The target is a Rap1a immunity protein domain-containing protein from Cohaesibacter, possibly just one domain of it.

Target sequence: MLYAIALLFWLFHGEPSVAFEPKGFTGEKFLGACLSDDPLQQRACNDYFSAVIQSYKMGGGVVYVQTHARIEDEKERSRAIWEALQVCHGAAFNPKEAQSDVIKHLQQNPSMQRSSADLMIIVSLMEMFPCN

Starting minibinder: MDEELQKAAQELFKAADEGTFDFDESSPKAKELFKEFLRELGLNPDEVIDKLRNEHGPFRLNMTFAFILRAARSYPKLQEKFLAAIEKVAKKQ

Predicted structure:
Amino acid sequence: MLYAIALLFWLFHGEPSVAFEPKGFTGEKFLGACLSDDPLQQRACNDYFSAVIQSYKMGGGVVYVQTHARIEDEKERSRAIWEALQVCHGAAFNPKEAQSDVIKHLQQNPSMQRSSADLMIIVSLMEMFPCN
Amino acid sequence: MDEELQKAAQELFKAADEGTFDFDESSPKAKELFKEFLRELGLNPDEVIDKLRNEHGPFRLNMTFAFILRAARSYPKLQEKFLAAIEKVAKKQ
Repeated sequence: MLYAIALLFWLFHGEPSVAFEPKGFTGEKFLGACLSDDPLQQRACNDYFSAVIQSYKMGGGVVYVQTHARIEDEKERSRAIWEALQVCHGAAFNPKEAQSDVIKHLQQNPSMQRSSADLMIIVSLMEMFPCN
Repeated sequence: MDEELQKAAQELFKAADEGTFDFDESSPKAKELFKEFLRELGLNPDEVIDKLRNEHGPFRLNMTFAFILRAARSYPKLQEKFLAAIEKVAKKQ
């Protein structure tokens, strides 16, 4: 019983003690690809960002079903899914503009570049489009 | 409170936080716990895993699951479902 309570605190409120131990594709590597003049690296940047966005939205769809009534309109459902993910963009959400804005955000926040790229893309979106 | 189950839960969230989550490389207990979590979410784990792997590939499968784990930190309803999954796996012991 007492250990179940401690587990709850650790699982949901514990410190991210491994946040600065990058293991694989970091925000720095993502940013390097996105800023490169090499067409292959530019394509890798675009494909990676698209994969992160798609994966985040797919996970958000699961979260949405748990927390909201079904919305039939795909455009309205898509915005509701993003809002459930704590990304409260306006009606004019554009993935290409979001990619450019995320790149700028990472450039302006060097401390974020040491973490995993997928996490930093998502955190950047949450900071750029907060849900107050 | 099963120490192995506690370690499995810690494994899942640590991997999600680090960006290294890989369902197929997870320990047997972590796989069992995560599948039970998917059941609590109303999903058939084997169908969802196979569909994501076959239609989107292992990279997007793992990233999607990592995002669901991270969402469990922010949403009380998902927290409840993850705790229910822990309890159900513990009862099977």

All structures here are computed, and every gain, loss or tie in binding is a prediction rather than a measurement.

Problem: The starting binder has no reliable placement on the target, so its contacts are unknown. What comes of changing its Asp17 to Glu and Arg70 to Glu?

Solution: The candidate underperforms in silico. Placement stays uncertain, and neither replacement can be singled out.

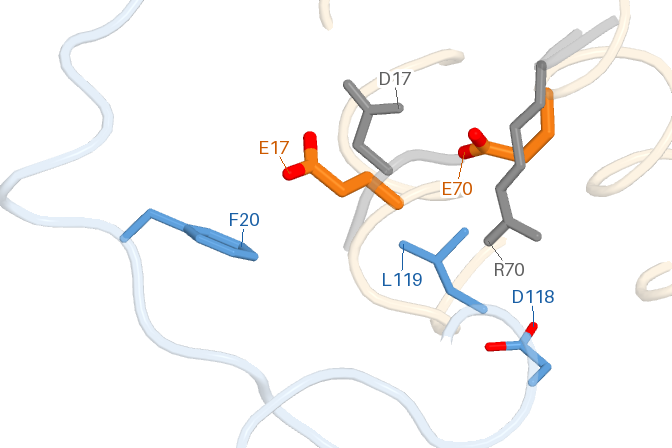
Asp17 to Glu and Arg70 to Glu near target Phe20, Asp118 and Leu119, with old side chains gray, new ones orange and target residues blue. Each close-up shows one of several predicted models, with close polar atoms joined by dashes; the description keeps to bonds found in a majority of the models.

Problem: What does Phe67 to Arg do in the binder's fourth helix?

Solution: Computed binding goes down. An aromatic ring gives way to a positive charge, but no trustworthy contacts explain the result.

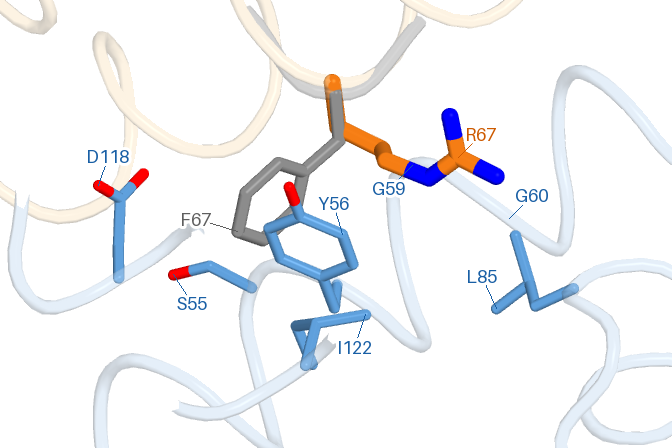
Phe67 to Arg, with target Ser55, Tyr56, Asp118 and Ile122.

Problem: How does Leu41 to Tyr fare in the binder's second helix?

Solution: The larger ring is computed to be unfavorable, and the binder still lacks a clear position.

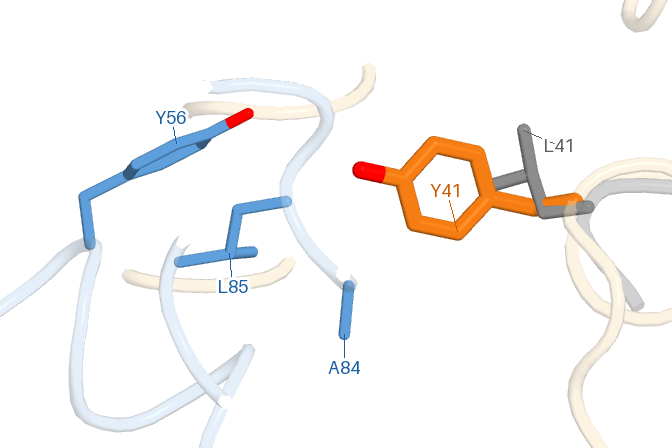
Leu41 to Tyr by target Tyr56, Ala84 and Leu85, the old binder overlaid on the new pose.

Problem: What about Lys14 to Arg in the binder's first helix, plus Thr64 to His in its fourth?

Solution: The pair is predicted to diminish binding, with no dependable structure to say why.

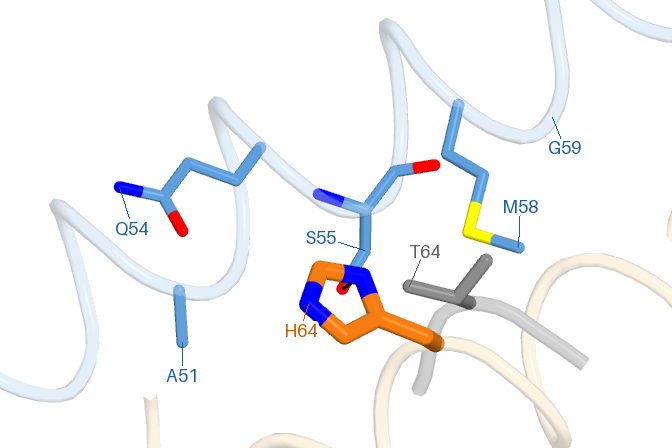
Thr64 to His, with target Gln54, Ser55 and Met58.

Problem: What follows from Gly19 to His in a binder loop, together with Arg73 to Leu in the fourth helix?

Solution: A predicted loss. Either lost loop flexibility or lost charge could matter, but the complex remains unresolved.

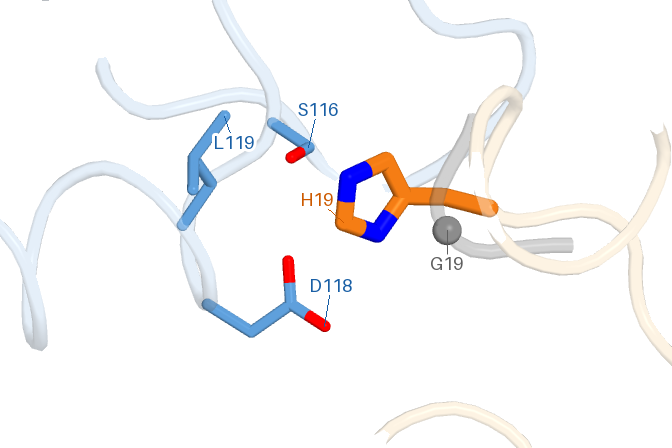
Gly19 to His, with target Ser116, Asp118 and Leu119.

Problem: Does Met1 to Arg, at the binder's very tip, make a difference?

Solution: Computed binding is about unchanged and the pose still uncertain, so Met1 stays.

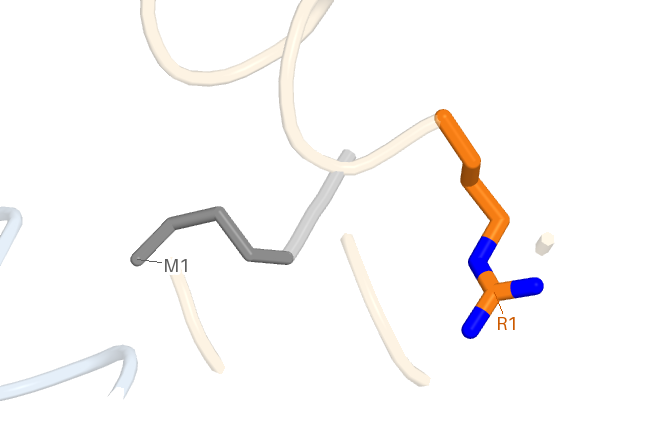
Met1 to Arg, the old binder overlaid on the new pose, with no target residue close enough to draw.

Problem: How do the binder's helices take Leu41 to Met and Phe59 to His?

Solution: This candidate underperforms in silico. With no credible placement, the effects cannot be separated.

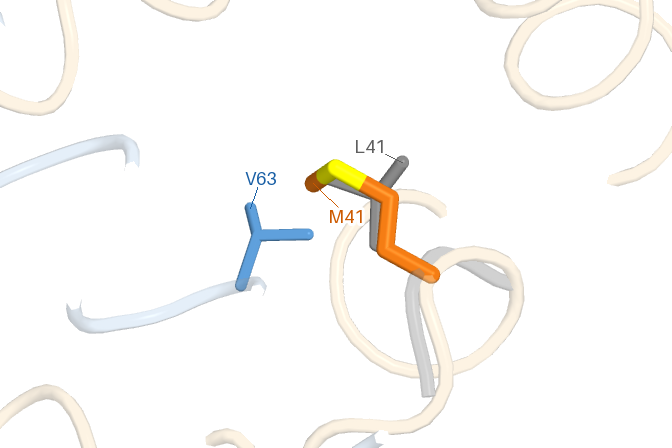
Leu41 to Met by target Val63, the old binder overlaid on the new pose.

Problem: What if the binder loses one acid and gains another, through Asp17 to Ile and Met63 to Asp?

Solution: Computed binding drops, and the interface remains undefined.

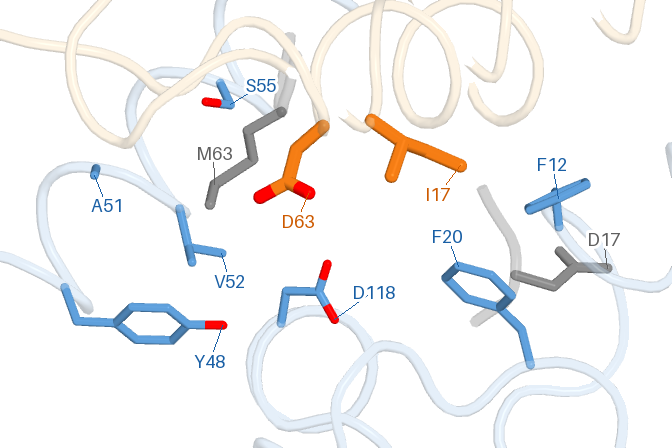
Met63 to Asp and Asp17 to Ile, with target Phe12, Phe20, Val52 and Asp118.

Problem: What is the effect of the binder replacements Met1 to Gln and, in the second helix, Glu40 to Ile?

Solution: Together they are computed to be unfavorable, for reasons the uncertain pose leaves open.

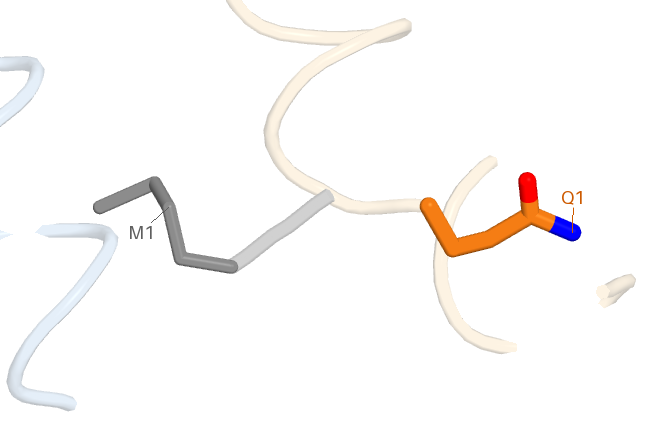
Met1 to Gln, the old binder overlaid on the new pose, with no target residue within drawing range.

Problem: How does the binder's fourth helix respond to Ile68 to Thr?

Solution: The smaller, more polar residue brings a predicted loss, again without reliable contacts. The starting design remains the current lead.

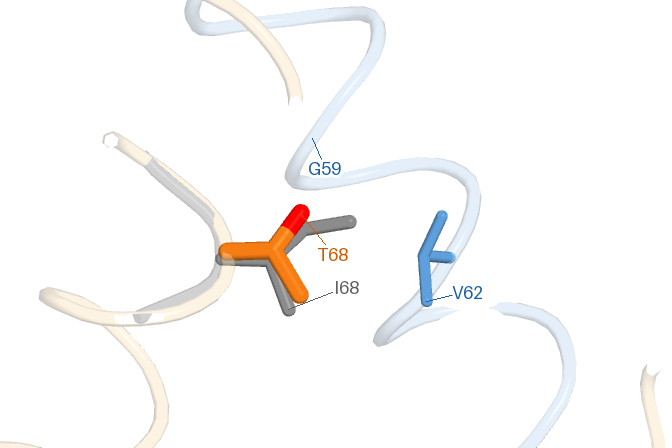
Ile68 to Thr by target Gly59 and Val62, the old binder overlaid on the new pose.

Problem: Binder Met63, on the same helix, has no established partners either. What happens with Met63 to Leu?

Solution: The candidate outperforms in silico and becomes the current lead. The binder now has a defined position, with Leu63 resting against target Val52, Ser55 and Asp118. Leucine is hydrophobic like methionine but branched and less flexible, which may let it seat more precisely. The earlier loss with Asp here fits a nonpolar preference, though that candidate carried a second replacement.

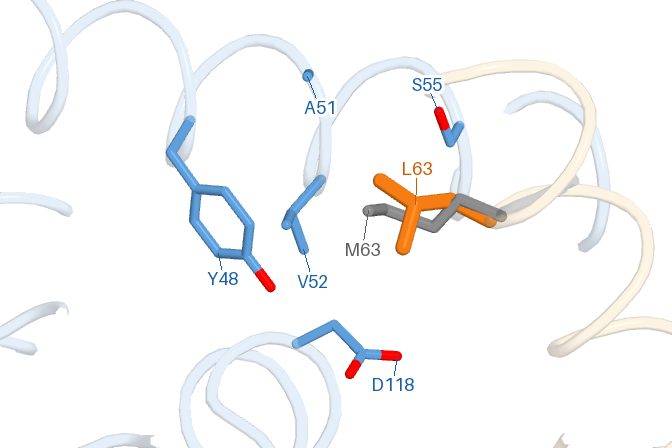
Met63 to Leu, with target Val52, Ser55 and Asp118.

Problem: Ala9, in the binder's first helix, only grazes target Leu11. What does Ala9 to Gly change?

Solution: Computed binding holds about level, and Ala9 is retained. Glycine grazes Leu11 too, while binder Leu83 picks up target Leu7. The lost methyl group apparently contributes little.

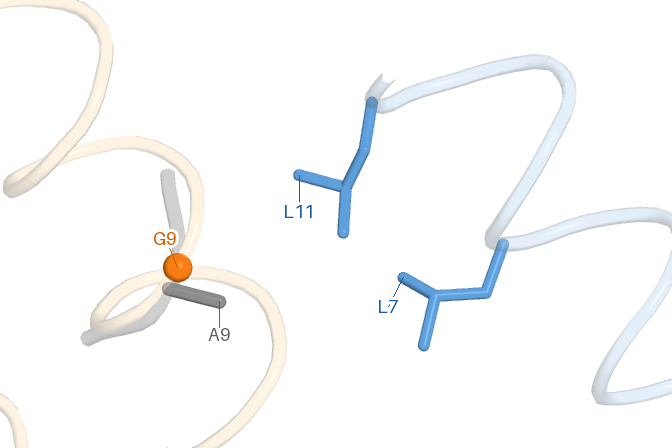
Ala9 to Gly, with target Leu7 and Leu11.

Problem: Lys81, in the binder's fifth helix, lies against target Gln66. How does Lys81 to Tyr compare?

Solution: It is predicted to diminish binding, and the placement becomes uncertain again. A rigid ring may fit less easily beside Gln66 than a flexible lysine.

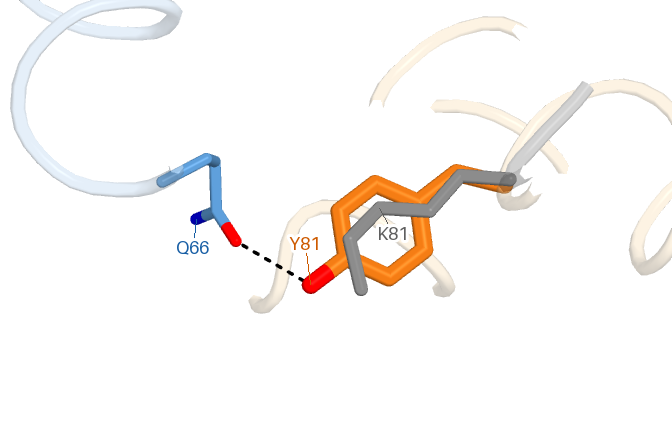
Lys81 to Tyr, with target Gln66.

Problem: Binder Phe59, in the fourth helix, contacts target Tyr48 and Ala51. What results from Phe59 to Ala?

Solution: Computed binding goes down and the pose loses definition. A methyl group probably cannot cover the nonpolar surface that the ring did. His, tried earlier in a losing pair, also reduces hydrophobicity here.

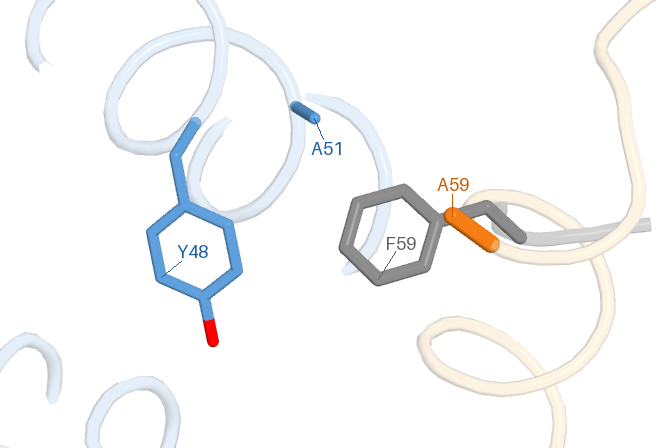
Phe59 to Ala, with target Tyr48 and Ala51.

Problem: Leu78, in the binder's fifth helix, also touches target Gln66. Where does Leu78 to Phe take the design?

Solution: To a large predicted loss, with no reliable placement left. Both residues are hydrophobic, so size or shape is the likelier cause.

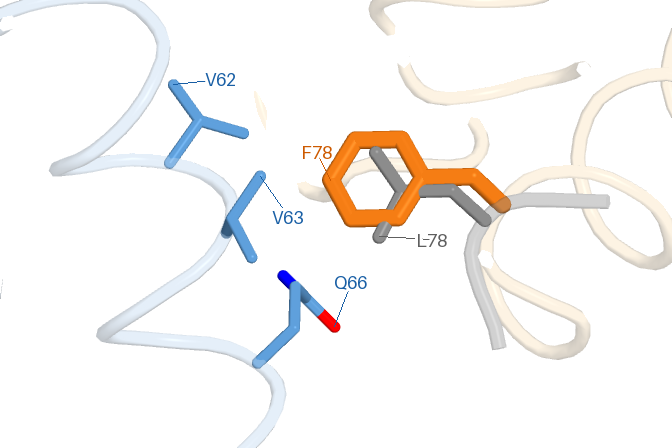
Leu78 to Phe, with target Val62, Val63 and Gln66.

Problem: Binder Arg60, in the fourth helix, sits against target Ala51, hydrogen-bonds to Gln54 and makes a backbone hydrogen bond with Ser55. What does Arg60 to Lys do?

Solution: It is predicted to boost binding and joins Leu63 in the current lead. Lysine preserves those interactions and also nestles against Gln54. Its slimmer tip may allow a closer fit while keeping the charge and the ability to donate hydrogen bonds.

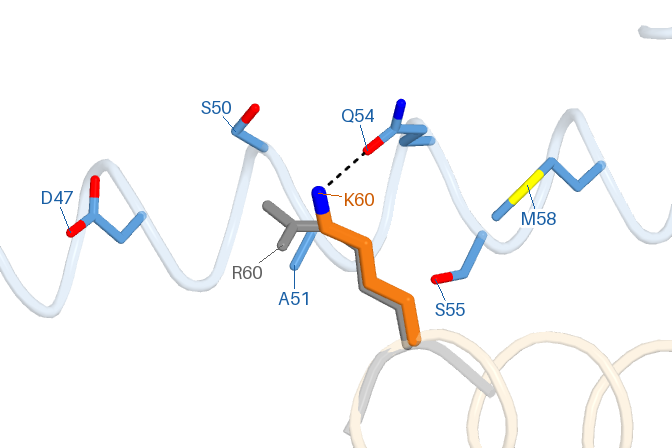
Arg60 to Lys, with target Ala51, Gln54 and Ser55.

Problem: Binder Leu43, in a loop, leans on target Val62, and Ala71, in the fourth helix, just brushes Val63. How do Leu43 to His and Ala71 to Phe perform together?

Solution: Computed binding rises sharply, and both enter the current lead. His43 keeps the Val62 contact and adds a hydrogen bond to its backbone. Phe71 spreads across target Tyr56, Gly59, Val63 and Leu85, plausibly filling room that alanine left empty above the glycine.

The wider interface shifts too. Binder Glu18 gains a backbone hydrogen bond with target Lys23, binder Ile68 reaches Val63, and binder Leu41 leaves Gln66 for Val63. Binder Arg73 loses its hydrogen bond to the target's Leu11 backbone. Neither replacement is tested alone, so the credit belongs to the pair.

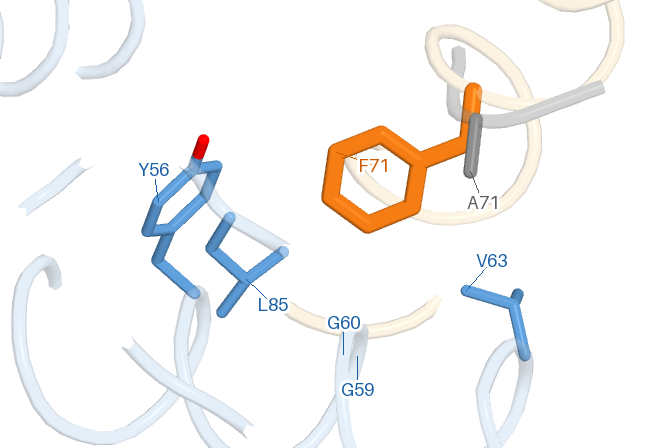
Ala71 to Phe, with target Tyr56, Gly59, Val63 and Leu85.

Problem: Phe13, in the binder's first helix, meets target Leu11 and Phe12. What does adding a hydroxyl, Phe13 to Tyr, do?

Solution: The prediction is roughly a tie, and Phe13 stays. Tyrosine makes no consistent contact with the target, which suggests that this patch is not a major anchor.

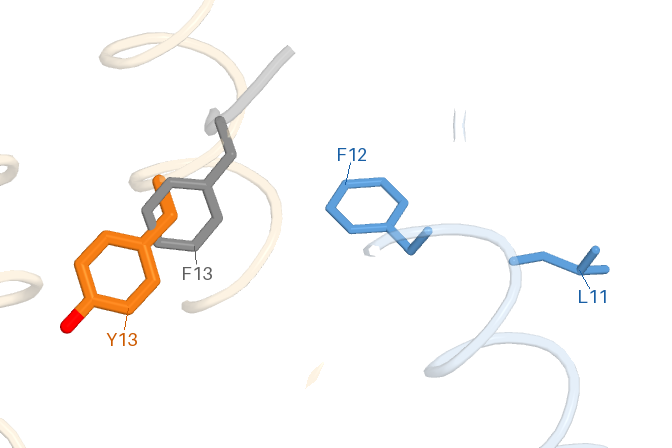
Phe13 to Tyr, with target Leu11 and Phe12.

Problem: Binder Glu18, in the first helix, forms backbone-to-backbone hydrogen bonds with target Lys23 and Gly24, while Leu52, in the third helix, touches Met58. What comes of Glu18 to Gln with Leu52 to Pro?

Solution: The candidate underperforms badly in silico. Gln18 lies against target Phe20 in place of those bonds, and Pro52 has no lasting target contact. Binder His43 loses Val62, binder Leu41 returns from Val63 to Gln66, and binder Thr64 gains a hydrogen bond to Ser55. Proline lacks the backbone hydrogen a helix needs and may distort this region, though its effect is not isolated from that of Gln18.

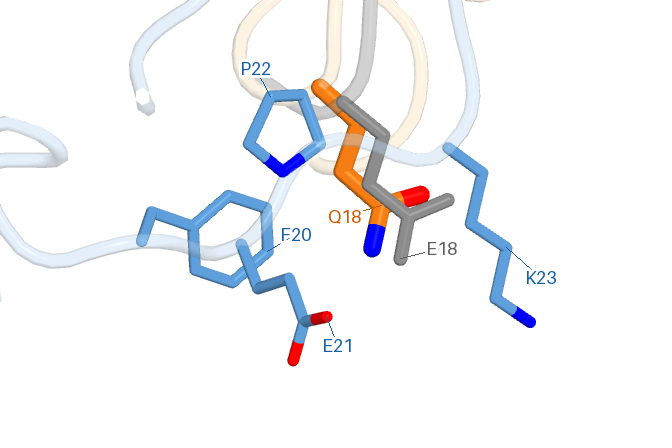
Glu18 to Gln, with target Phe20, Glu21, Pro22 and Lys23.

The best design carries Leu43 to His, Arg60 to Lys, Met63 to Leu and Ala71 to Phe. It far outperforms the start in silico, and its interface is predicted with confidence.

Final sequence: MDEELQKAAQELFKAADEGTFDFDESSPKAKELFKEFLRELGHNPDEVIDKLRNEHGPFKLNLTFAFILRFARSYPKLQEKFLAAIEKVAKKQ

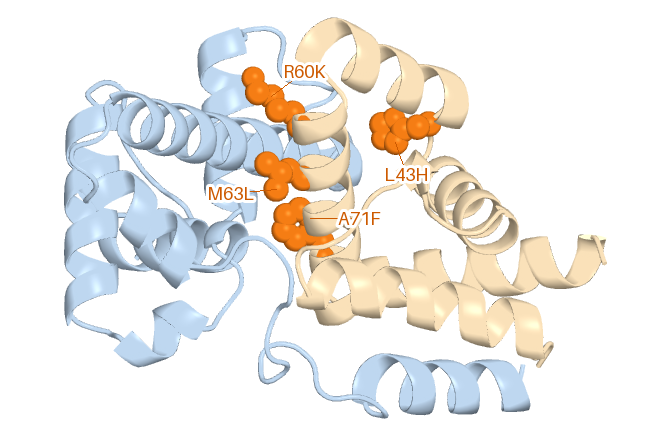
The final complex, target pale blue and binder pale orange, with side chains that differ from the start as orange spheres.

The predictions favor a binder that lays a largely hydrophobic helix along the target's Tyr48 to Val63 stretch. They favor aromatic rings at binder position 59, against Tyr48 and Ala51, at 67, among Val52, Tyr56 and Ile122, and at 71, over Gly59 and Leu85. Branched nonpolar side chains suit position 63, by Val52, and positions 68 and 78, by Val63.

Polar groups complete the modelled interface: binder Lys60 bonds to target Gln54, His43 to the Val62 backbone and Tyr75 to Gln86, while Arg70 forms a salt bridge with Asp118. The backbone of binder Glu18 pairs with target Lys23 and Gly24. Binder positions 1, 9 and 13 appear more forgiving.

The predictions argue against shrinking Phe59 or putting larger rings at 78 or 81. Charge at 63 or 67, threonine at 68, an acid at 70 and proline at 52 also look best avoided, though that evidence comes from paired replacements or uncertain poses.